An arginine on a loop of the target, a PqqD family protein from Hyphomicrobiaceae, hydrogen-bonds to the backbone of the starting antibody's CDR-L3. The light chain also covers a partly hydrophobic helical patch, while the heavy chain meets mostly polar residues. All structures and binding changes here come from a computational model, and none has been measured.

Target sequence: MLHRTVPRQAFGFFTEEMDGESVLFRLGRPKAIHLNETAALIWKLSDGTRSVQDLIDFLKAEYPDAQSDVEVDVERAVADLMRVGALLSTEAKSATP

Starting antibody Fv: VH: DVQLQESGPSLVKPSQTLSLTCSVTGDSITNYKWSWIRKFPGNRLEYMGFVNYNGDAHYNPSLKSRISITRDTSKNQYYLDLNSVTTEDTATYYCANGPGTYWGQGTLVTVSA VL: DIVLTQSPATLSVTPGNSVSLSCRASQSILKLLHWYQQKSHESPRLLIKYATKSVSGIPSRFSGSGSGTDFTLSINSVETEDFGMYFCQQSFSGNRTFGGGTKLEIK

A model of the two together, with the target as the first chain:
């Protein structure tokens, strides 16, 4: 069910490049969150138009030699970013009569 | 084996609303993103928009004020409404799933007085 | 809007020869670029996804390459059923866009 989740960046989080890696911070908070290359791509592409499955499919194409690890890494990165409130999950809408 | 079929009018008058239905069989529409694409005379394709897993729709900015994409999961259908059409909206309209692996056969809609 | 520019607009080829079709993006789209074929009176058919990934049921003579802004669809040993229109499409932005297309025709 996580794979159908459509993550979207929460308001008030920003990224900066530091020493070749991305750092995620929240306005008004002193602590920053380090994003490895995979997590930075997931953050960048989480615009509310792509599911977790879409992110997995893209990253498998990007990292063909590590395909079995990509699924676990994406799931972990999305879960971590959601835990800190940086990504919001959106439930799929249905026609509820 | 997912199948898509467009239905709706083949002729629409200027200023009217073009309304099309895509009927989906072989799987639930809640399992995919669903899009509308059109092909103009002269072989130009335009991605009109899609409805996501969460039911949110995303539209081509050039159409945003005129377009609506909705779905009805109980009928396993999704819809295109395009308001205030002109002759420039004459095209073959396709429904497709998000990955683009399943397409309807297309329906020609002519906008003419 | 991300503009995809396809070249050439028309490509004439003798069956058996190989061809390359170009798609260039106005900004980096990573590998979020997909290739479609559309023959006369048919719906589009997905050939290549994510710039380089093969699609089930598509002949192996179709292959894709590129990343960022410059992408190529290659057809090795063109067959008569390959003639038609070819489009690239990006999914990087929420506003998906198509290229203008390349017509592949018999020489």
């Amino acid at each position: 069910m996580l794979h159908r989740t459509v993550p979207r960046q929460a308001f008030g989080f920003f990224t900066e490049e530091m020493d070749g890696e991305s750092v995620l911070f929240r306005l008004g908070r002193p602590k920053a969150i380090h994003l490895n290359e995979t997590a930075a791509l997931i953050w960048k592409l989480s615009d509310g138009t792509r599911s977790v499955q879409d992110l997995i499919d893209f990253l498998k194409a990007e990292y063909p030699d590590a395909q079995s690890d990509v699924e676990v890494d994406v799931e972990r990165a999305v879960a971590d970013l959601m835990r800190v409130g940086a990504l919001l999950s959106t439930e799929a809408k249905s026609a509820t009569p | 084996d997912v199948q898509l079929q467009e239905s709706g009018p083949s002729l629409v008058k200027p200023s009217q609303t073009l309304s099309l239905t895509c009927s989906v069989t072989g799987d639930s529409i809640t399992n995919y993103k669903w899009s509308w694409i059109r092909k103009f005379p002269g072989n130009r394709l335009e991605y009109m928009g899609f409805v996501n897993y969460n039911g949110d729709a995303h539209y081509n900015p050039s159409l945003k004020s005129r377009i609506s994409i909705t779905r009805d999961t109980s009928k396993n259908q999704y819809y295109l409404d395009l308001n205030s059409v002109t002759t420039e909206d004459t095209a073959t309209y396709y429904c497709a799933n998000g990955p683009g692996t399943y397409w309807g056969q297309g329906t020609l809609v002519t906008v003419s007085a | 809007d991300i503009v995809l520019t396809q070249s050439p607009a028309t490509l004439s080829v003798t069956p058996g020869n190989s061809v390359s079709l170009s798609c260039r993006a106005s900004q980096s789209i990573l590998k979020l670029l997909h290739w479609y074929q559309q023959k006369s009176h048919e719906s589009p058919r997905l050939l290549i996804k994510y710039a380089t990934k093969s699609v089930s049921g598509i002949p192996s003579r179709f292959s894709g390459s590129g990343s960022g802004t410059d992408f190529t669809l290659s057809i090795n040993s063109v067959e008569t059923e390959d003639f038609g229109m070819y489009f690239c499409q990006q999914s990087f932005s929420g506003n998906r866009t198509f290229g203008g297309g390349t017509k592949l025709e018999i020489k």

Numbering runs sequentially along each chain, without an antibody scheme. Each variant is made from the template, the best design so far, and compared with it.

## Light-chain K31→N and L32→F

In CDR-L1, K31 grazes target F58 and E62, and L32 rests against target L45 and F58. With both mutated, the modelled interaction is about the same, and the template stays. N31 contacts F58 and hydrogen-bonds to E62, while F32 adds target R50, but these extra contacts bring no evident benefit.

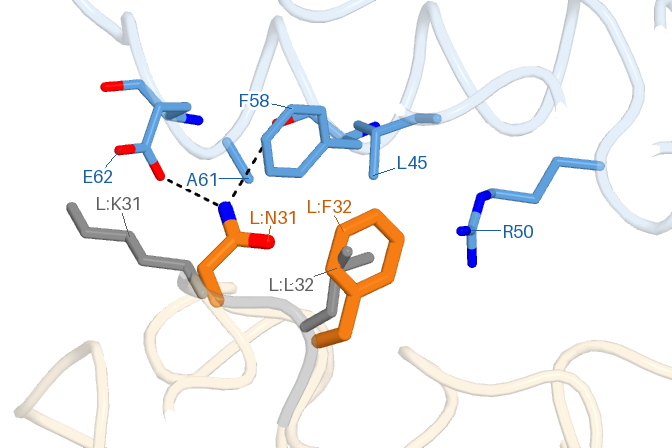
Light-chain K31→N and L32→F beside target L45, R50, F58 and E62, with old side chains gray, new ones orange and target residues blue. Here and below, any dashes link polar atoms that lie close in one sampled model; some don't hold up in repeat predictions, and the text doesn't count them.

## Light-chain G94→D

G94 in CDR-L3 lies just within reach of target D47 and T49. Aspartate brings a large predicted loss and is dropped. The complex cannot be placed reliably, but repulsion from D47 or the loss of glycine's backbone freedom could be responsible.

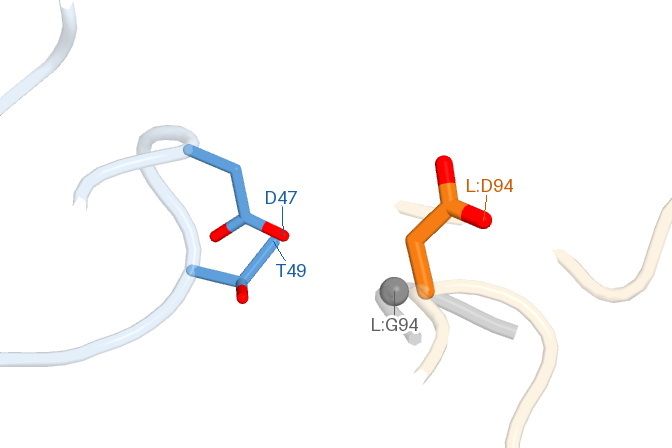
Light-chain G94→D near target D47 and T49.

## Heavy-chain N54→L and light-chain K53→F

N54 in CDR-H2 touches target A92 and shares a backbone hydrogen bond with target K93. K53 in CDR-L2 meets target A61. The modelled interaction gets much weaker, and neither mutation is kept. No dependable structure emerges, and either swap of a polar side chain for a hydrophobic one may be the cause.

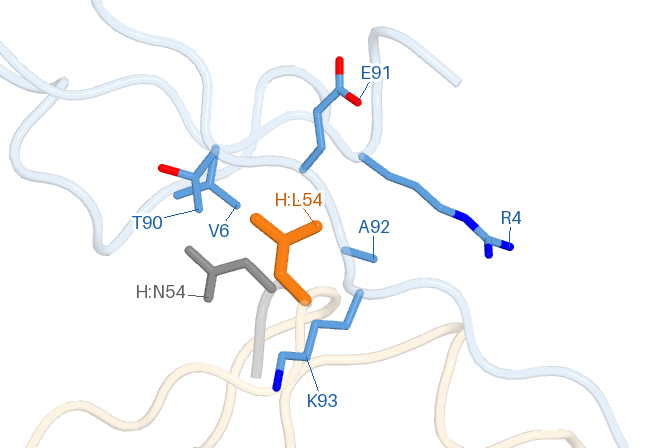
Heavy-chain N54→L near target V6, T90, A92 and K93.

## Heavy-chain D56→S

D56 in CDR-H2 forms a salt bridge with target K93. Serine leaves predicted binding essentially unchanged and is not adopted. It only skims target T90, E91 and A92, which suggests that the salt bridge contributes little.

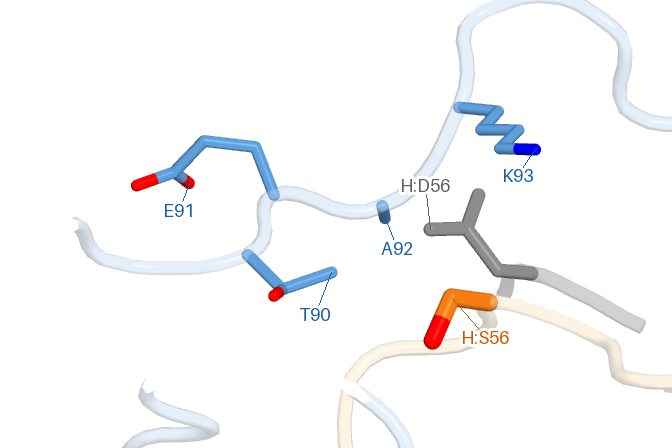
Heavy-chain D56→S beside target T90, E91, A92 and K93.

## Heavy-chain H58→N and light-chain L32→F

H58 in CDR-H2 leans on target T49, and L32 on target L45 and F58. The pair gives a predicted gain, and both mutations enter the template.

N58 retains the T49 contact, while F32 spans target L45, R50 and F58. Light-chain K31 now reaches F58 and hydrogen-bonds to the backbone of target A61, a residue that light-chain Y50 no longer contacts. An aromatic ring plausibly suits hydrophobic residues beside an arginine. However, L32→F makes no net difference when paired with K31→N, and H58→N is never tried alone, so the credit cannot be divided.

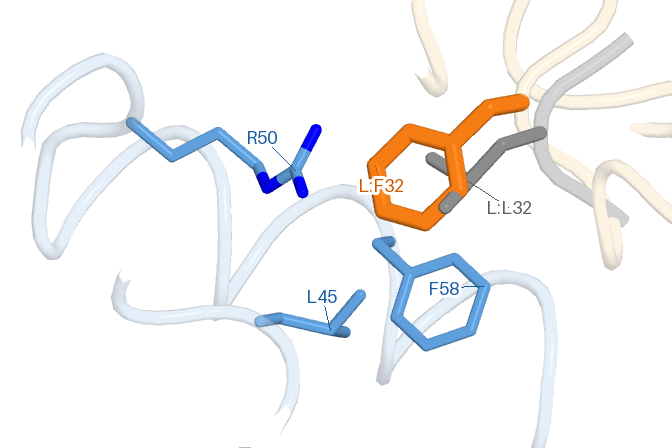
Light-chain L32→F with target L45, R50 and F58.

## Light-chain F32→Y and T52→N

F32 sits against target L45, R50 and F58, and T52 in CDR-L2 brushes target A61. These mutations are expected to hurt badly, so the template stands. There is no trustworthy structure to inspect. Burying tyrosine's hydroxyl could be costly, though T52→N may also contribute.

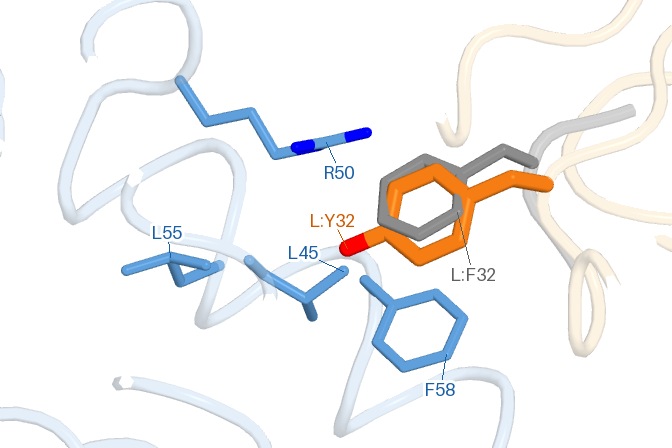
Light-chain F32→Y with target L45, R50, L55 and F58.

## Heavy-chain Y53→E

Y53 in CDR-H2 lies against target R4 and S51. With glutamate the modelled interaction gets stronger, and this variant becomes the template.

E53 keeps the R4 contact and hydrogen-bonds to S51. That bond and attraction to the arginine probably outweigh repulsion from nearby target D54. Elsewhere, heavy-chain N54 picks up target V6 and light-chain Y50 regains target A61, while light-chain K31 loses its recently gained contacts.

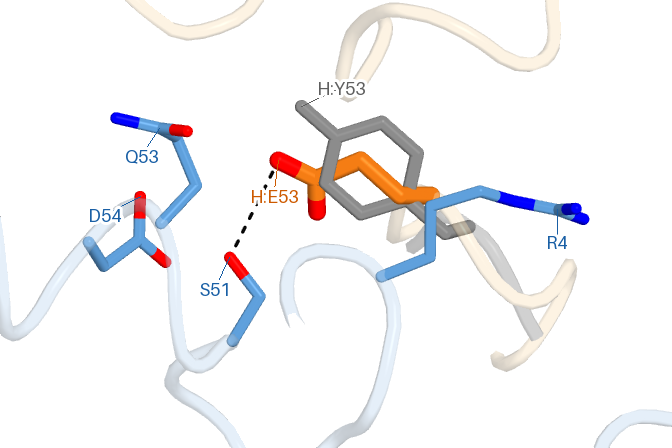
Heavy-chain Y53→E among target R4, S51, Q53 and D54.

## Heavy-chain N54→R

N54 now touches target V6 and hydrogen-bonds to the backbone of target T90. Arginine causes a large predicted loss and is discarded. The binding arrangement becomes uncertain, perhaps because a long, charged side chain cannot reproduce the short amide's fit.

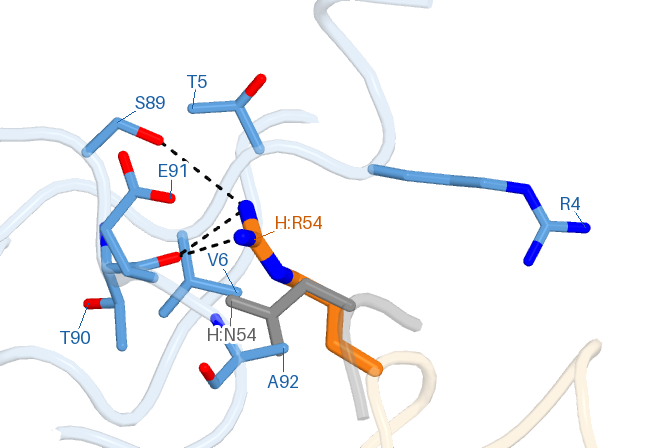
Heavy-chain N54→R near target R4, V6, T90 and A92.

## Heavy-chain N58→K and light-chain F32→Y

N58 contacts target T49, and F32 covers target L45, R50 and F58. The modelled interaction is far weaker with these mutations, and neither is retained. No reliable complex is predicted. A second loss involving F32→Y casts suspicion on the hydroxyl, although both variants carry another mutation.

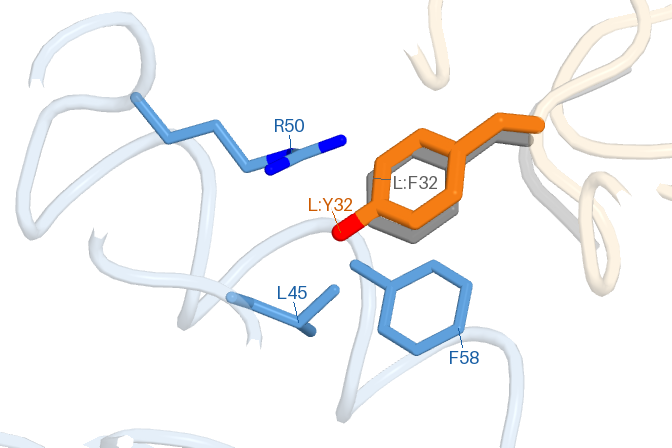
Light-chain F32→Y beside target L45, R50 and F58.

## Heavy-chain N52→V and light-chain L30→I

N52 in CDR-H2 touches target V6 and hydrogen-bonds to the backbone of target T49. L30 in CDR-L1 rests on target F58. The result is a large predicted loss, leaving the template unchanged.

Light-chain I30 still meets F58, whereas V52 touches T49 without the hydrogen bond. On the heavy chain, K33 gains a bond to the T49 backbone, F50 contacts T49 and N54 bonds to target T90. Meanwhile, E53 loses target R4 and S51, and N58 loses T49. This rearrangement points toward N52→V without proving it responsible.

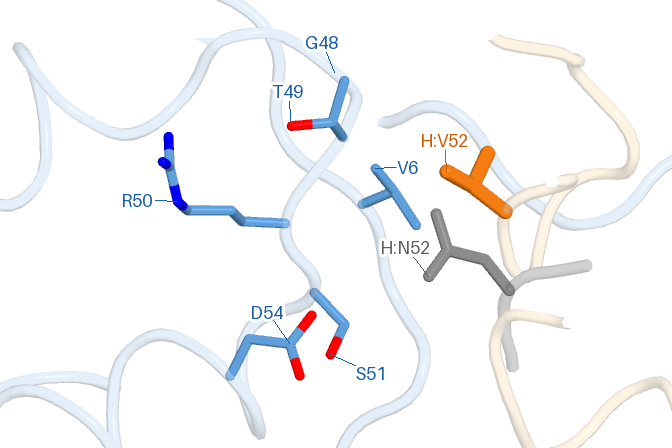
Heavy-chain N52→V near target V6, T49 and S51.

## Heavy-chain N54→I and light-chain G94→F

N54 engages target V6 and the T90 backbone, while G94 grazes target T49. Together the mutations are expected to hurt severely and are set aside. With no credible structure, a lost hydrogen bond and crowding at the former glycine both remain possible explanations.

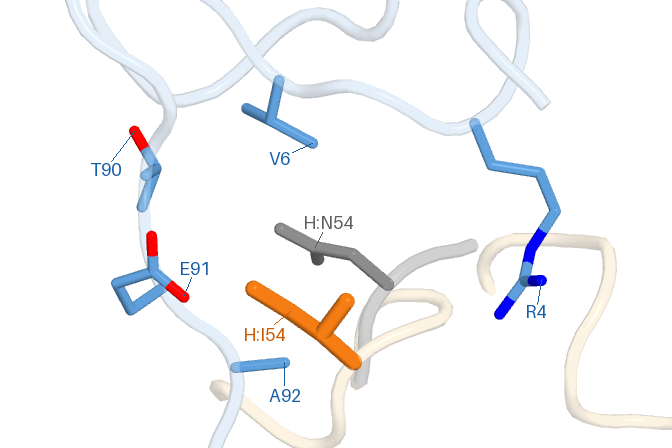
Heavy-chain N54→I, laid onto the template's pose, near target V6, T90 and A92.

## Heavy-chain D56→F

In this template, D56 only skims target G48, T90, E91 and A92. Phenylalanine makes the modelled interaction much weaker, so aspartate stays. The ring settles against T90, but heavy-chain N52 loses its bond to the target T49 backbone. Since serine is tolerated earlier, added bulk is a likelier cause than lost charge.

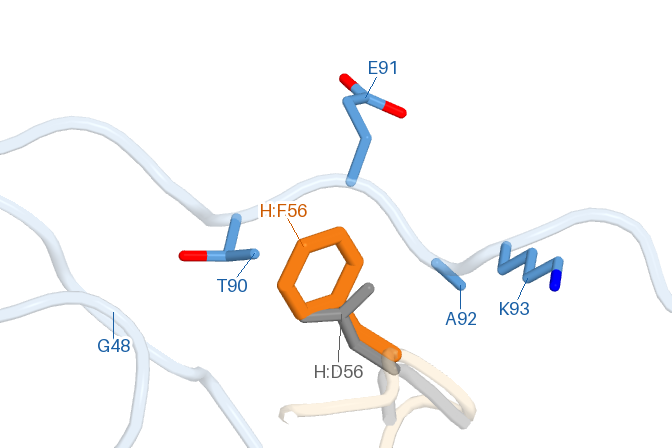
Heavy-chain D56→F beside target G48, T90, E91 and A92.

## Heavy-chain N52→M

This mutation replaces only the asparagine that touches target V6 and bonds to the target T49 backbone. A large predicted loss follows, and N52 is retained. Methionine lies against target G48 and T49 without that bond, and heavy-chain N58 loses T49. As with valine, hydrophobic contact appears a poor substitute for a well-placed amide.

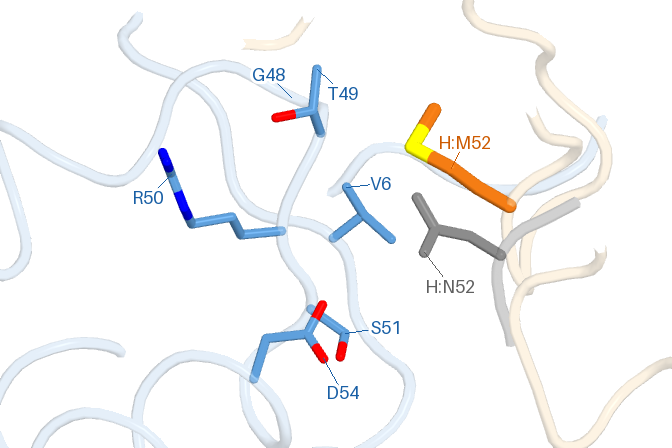
Heavy-chain N52→M with target V6, G48 and T49.

## Heavy-chain N58→Y

N58 rests against target T49. Tyrosine is expected to hurt greatly and is not carried forward. It keeps T49 and adds a hydrogen bond to the target G48 backbone, yet heavy-chain N52 loses target V6 and heavy-chain E53 loses target R4. The large ring may displace the rest of CDR-H2.

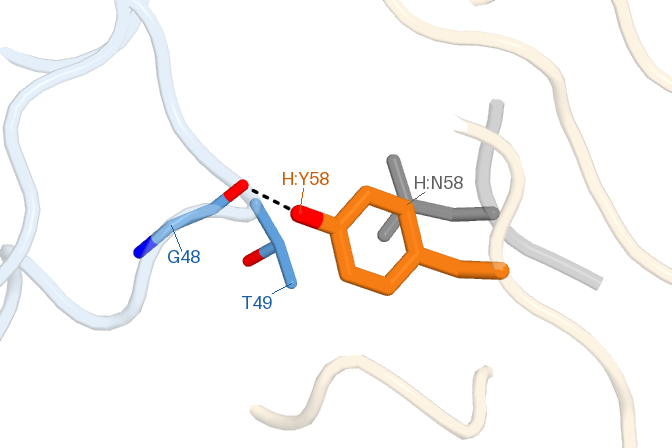
Heavy-chain N58→Y next to target G48 and T49.

## Light-chain F92→I

F92 in CDR-L3 hydrogen-bonds through its backbone to target R50. Predicted binding holds about level, and the template keeps phenylalanine. I92 makes the same bond, and heavy-chain T30 gains one to target R4. The swap is probably tolerated because the R50 bond does not involve this position's side chain.

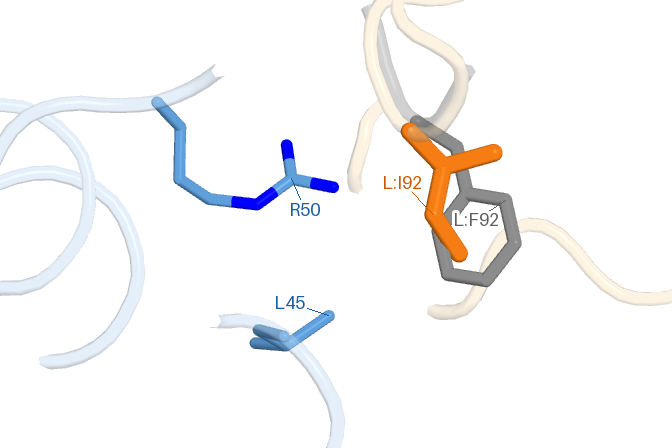
Light-chain F92→I near target L45 and R50.

## Heavy-chain T30→I

T30 in CDR-H1 makes only glancing contact with target R4. Isoleucine yields a predicted gain and joins the template. It too scarcely reaches R4, so the contacts do not explain the result.

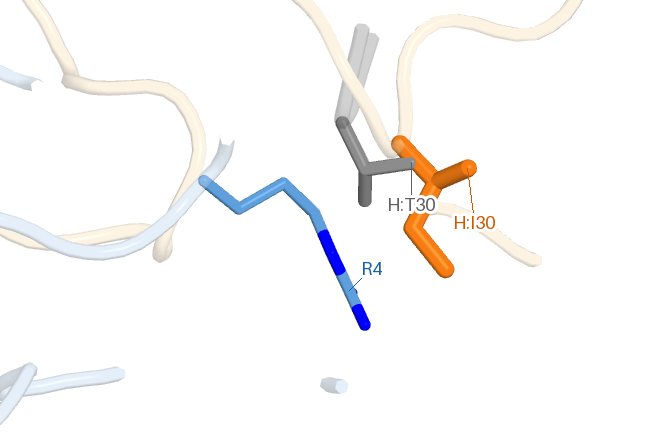
Heavy-chain T30→I beside target R4.

## The resulting design and what the target favors

The best design carries heavy-chain T30→I, Y53→E and H58→N with light-chain L32→F. Its modelled interaction is far stronger than that of the starting antibody, and its interface is predicted with confidence.

Final Fv: VH: DVQLQESGPSLVKPSQTLSLTCSVTGDSIINYKWSWIRKFPGNRLEYMGFVNENGDANYNPSLKSRISITRDTSKNQYYLDLNSVTTEDTATYYCANGPGTYWGQGTLVTVSA VL: DIVLTQSPATLSVTPGNSVSLSCRASQSILKFLHWYQQKSHESPRLLIKYATKSVSGIPSRFSGSGSGTDFTLSINSVETEDFGMYFCQQSFSGNRTFGGGTKLEIK

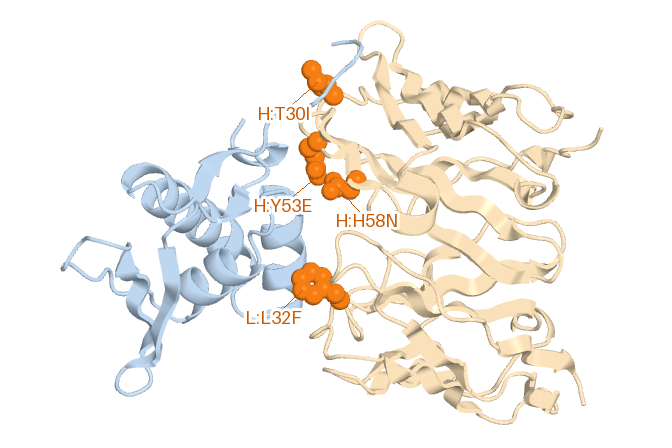
The final complex, with the target pale blue, the binder pale orange and side chains that differ from the start as orange spheres.

On the light chain, the predictions favor hydrophobic and aromatic side chains around target F58, supplied by L30, F32 and Y50. F32 also reaches target L45 and R50. The backbones of light-chain S91 and F92 hold R50, and position 92 accepts isoleucine as well.

On the heavy chain, they favor compact polar residues in CDR-H2. N52 and N54 bond to the target backbone at T49 and T90, N58 touches T49, and acidic E53 meets target R4 and S51. In CDR-H1, N31 bonds to R4, K33 pairs with target D54, and isoleucine is preferred to threonine at position 30 for unclear reasons.

The predictions argue against replacing heavy-chain N52 or N54, placing large rings at heavy-chain 56 or 58, or giving light-chain G94 an acidic side chain. Tyrosine at light-chain 32 and phenylalanine at light-chain 94 are also suspect, though each appears only alongside another mutation.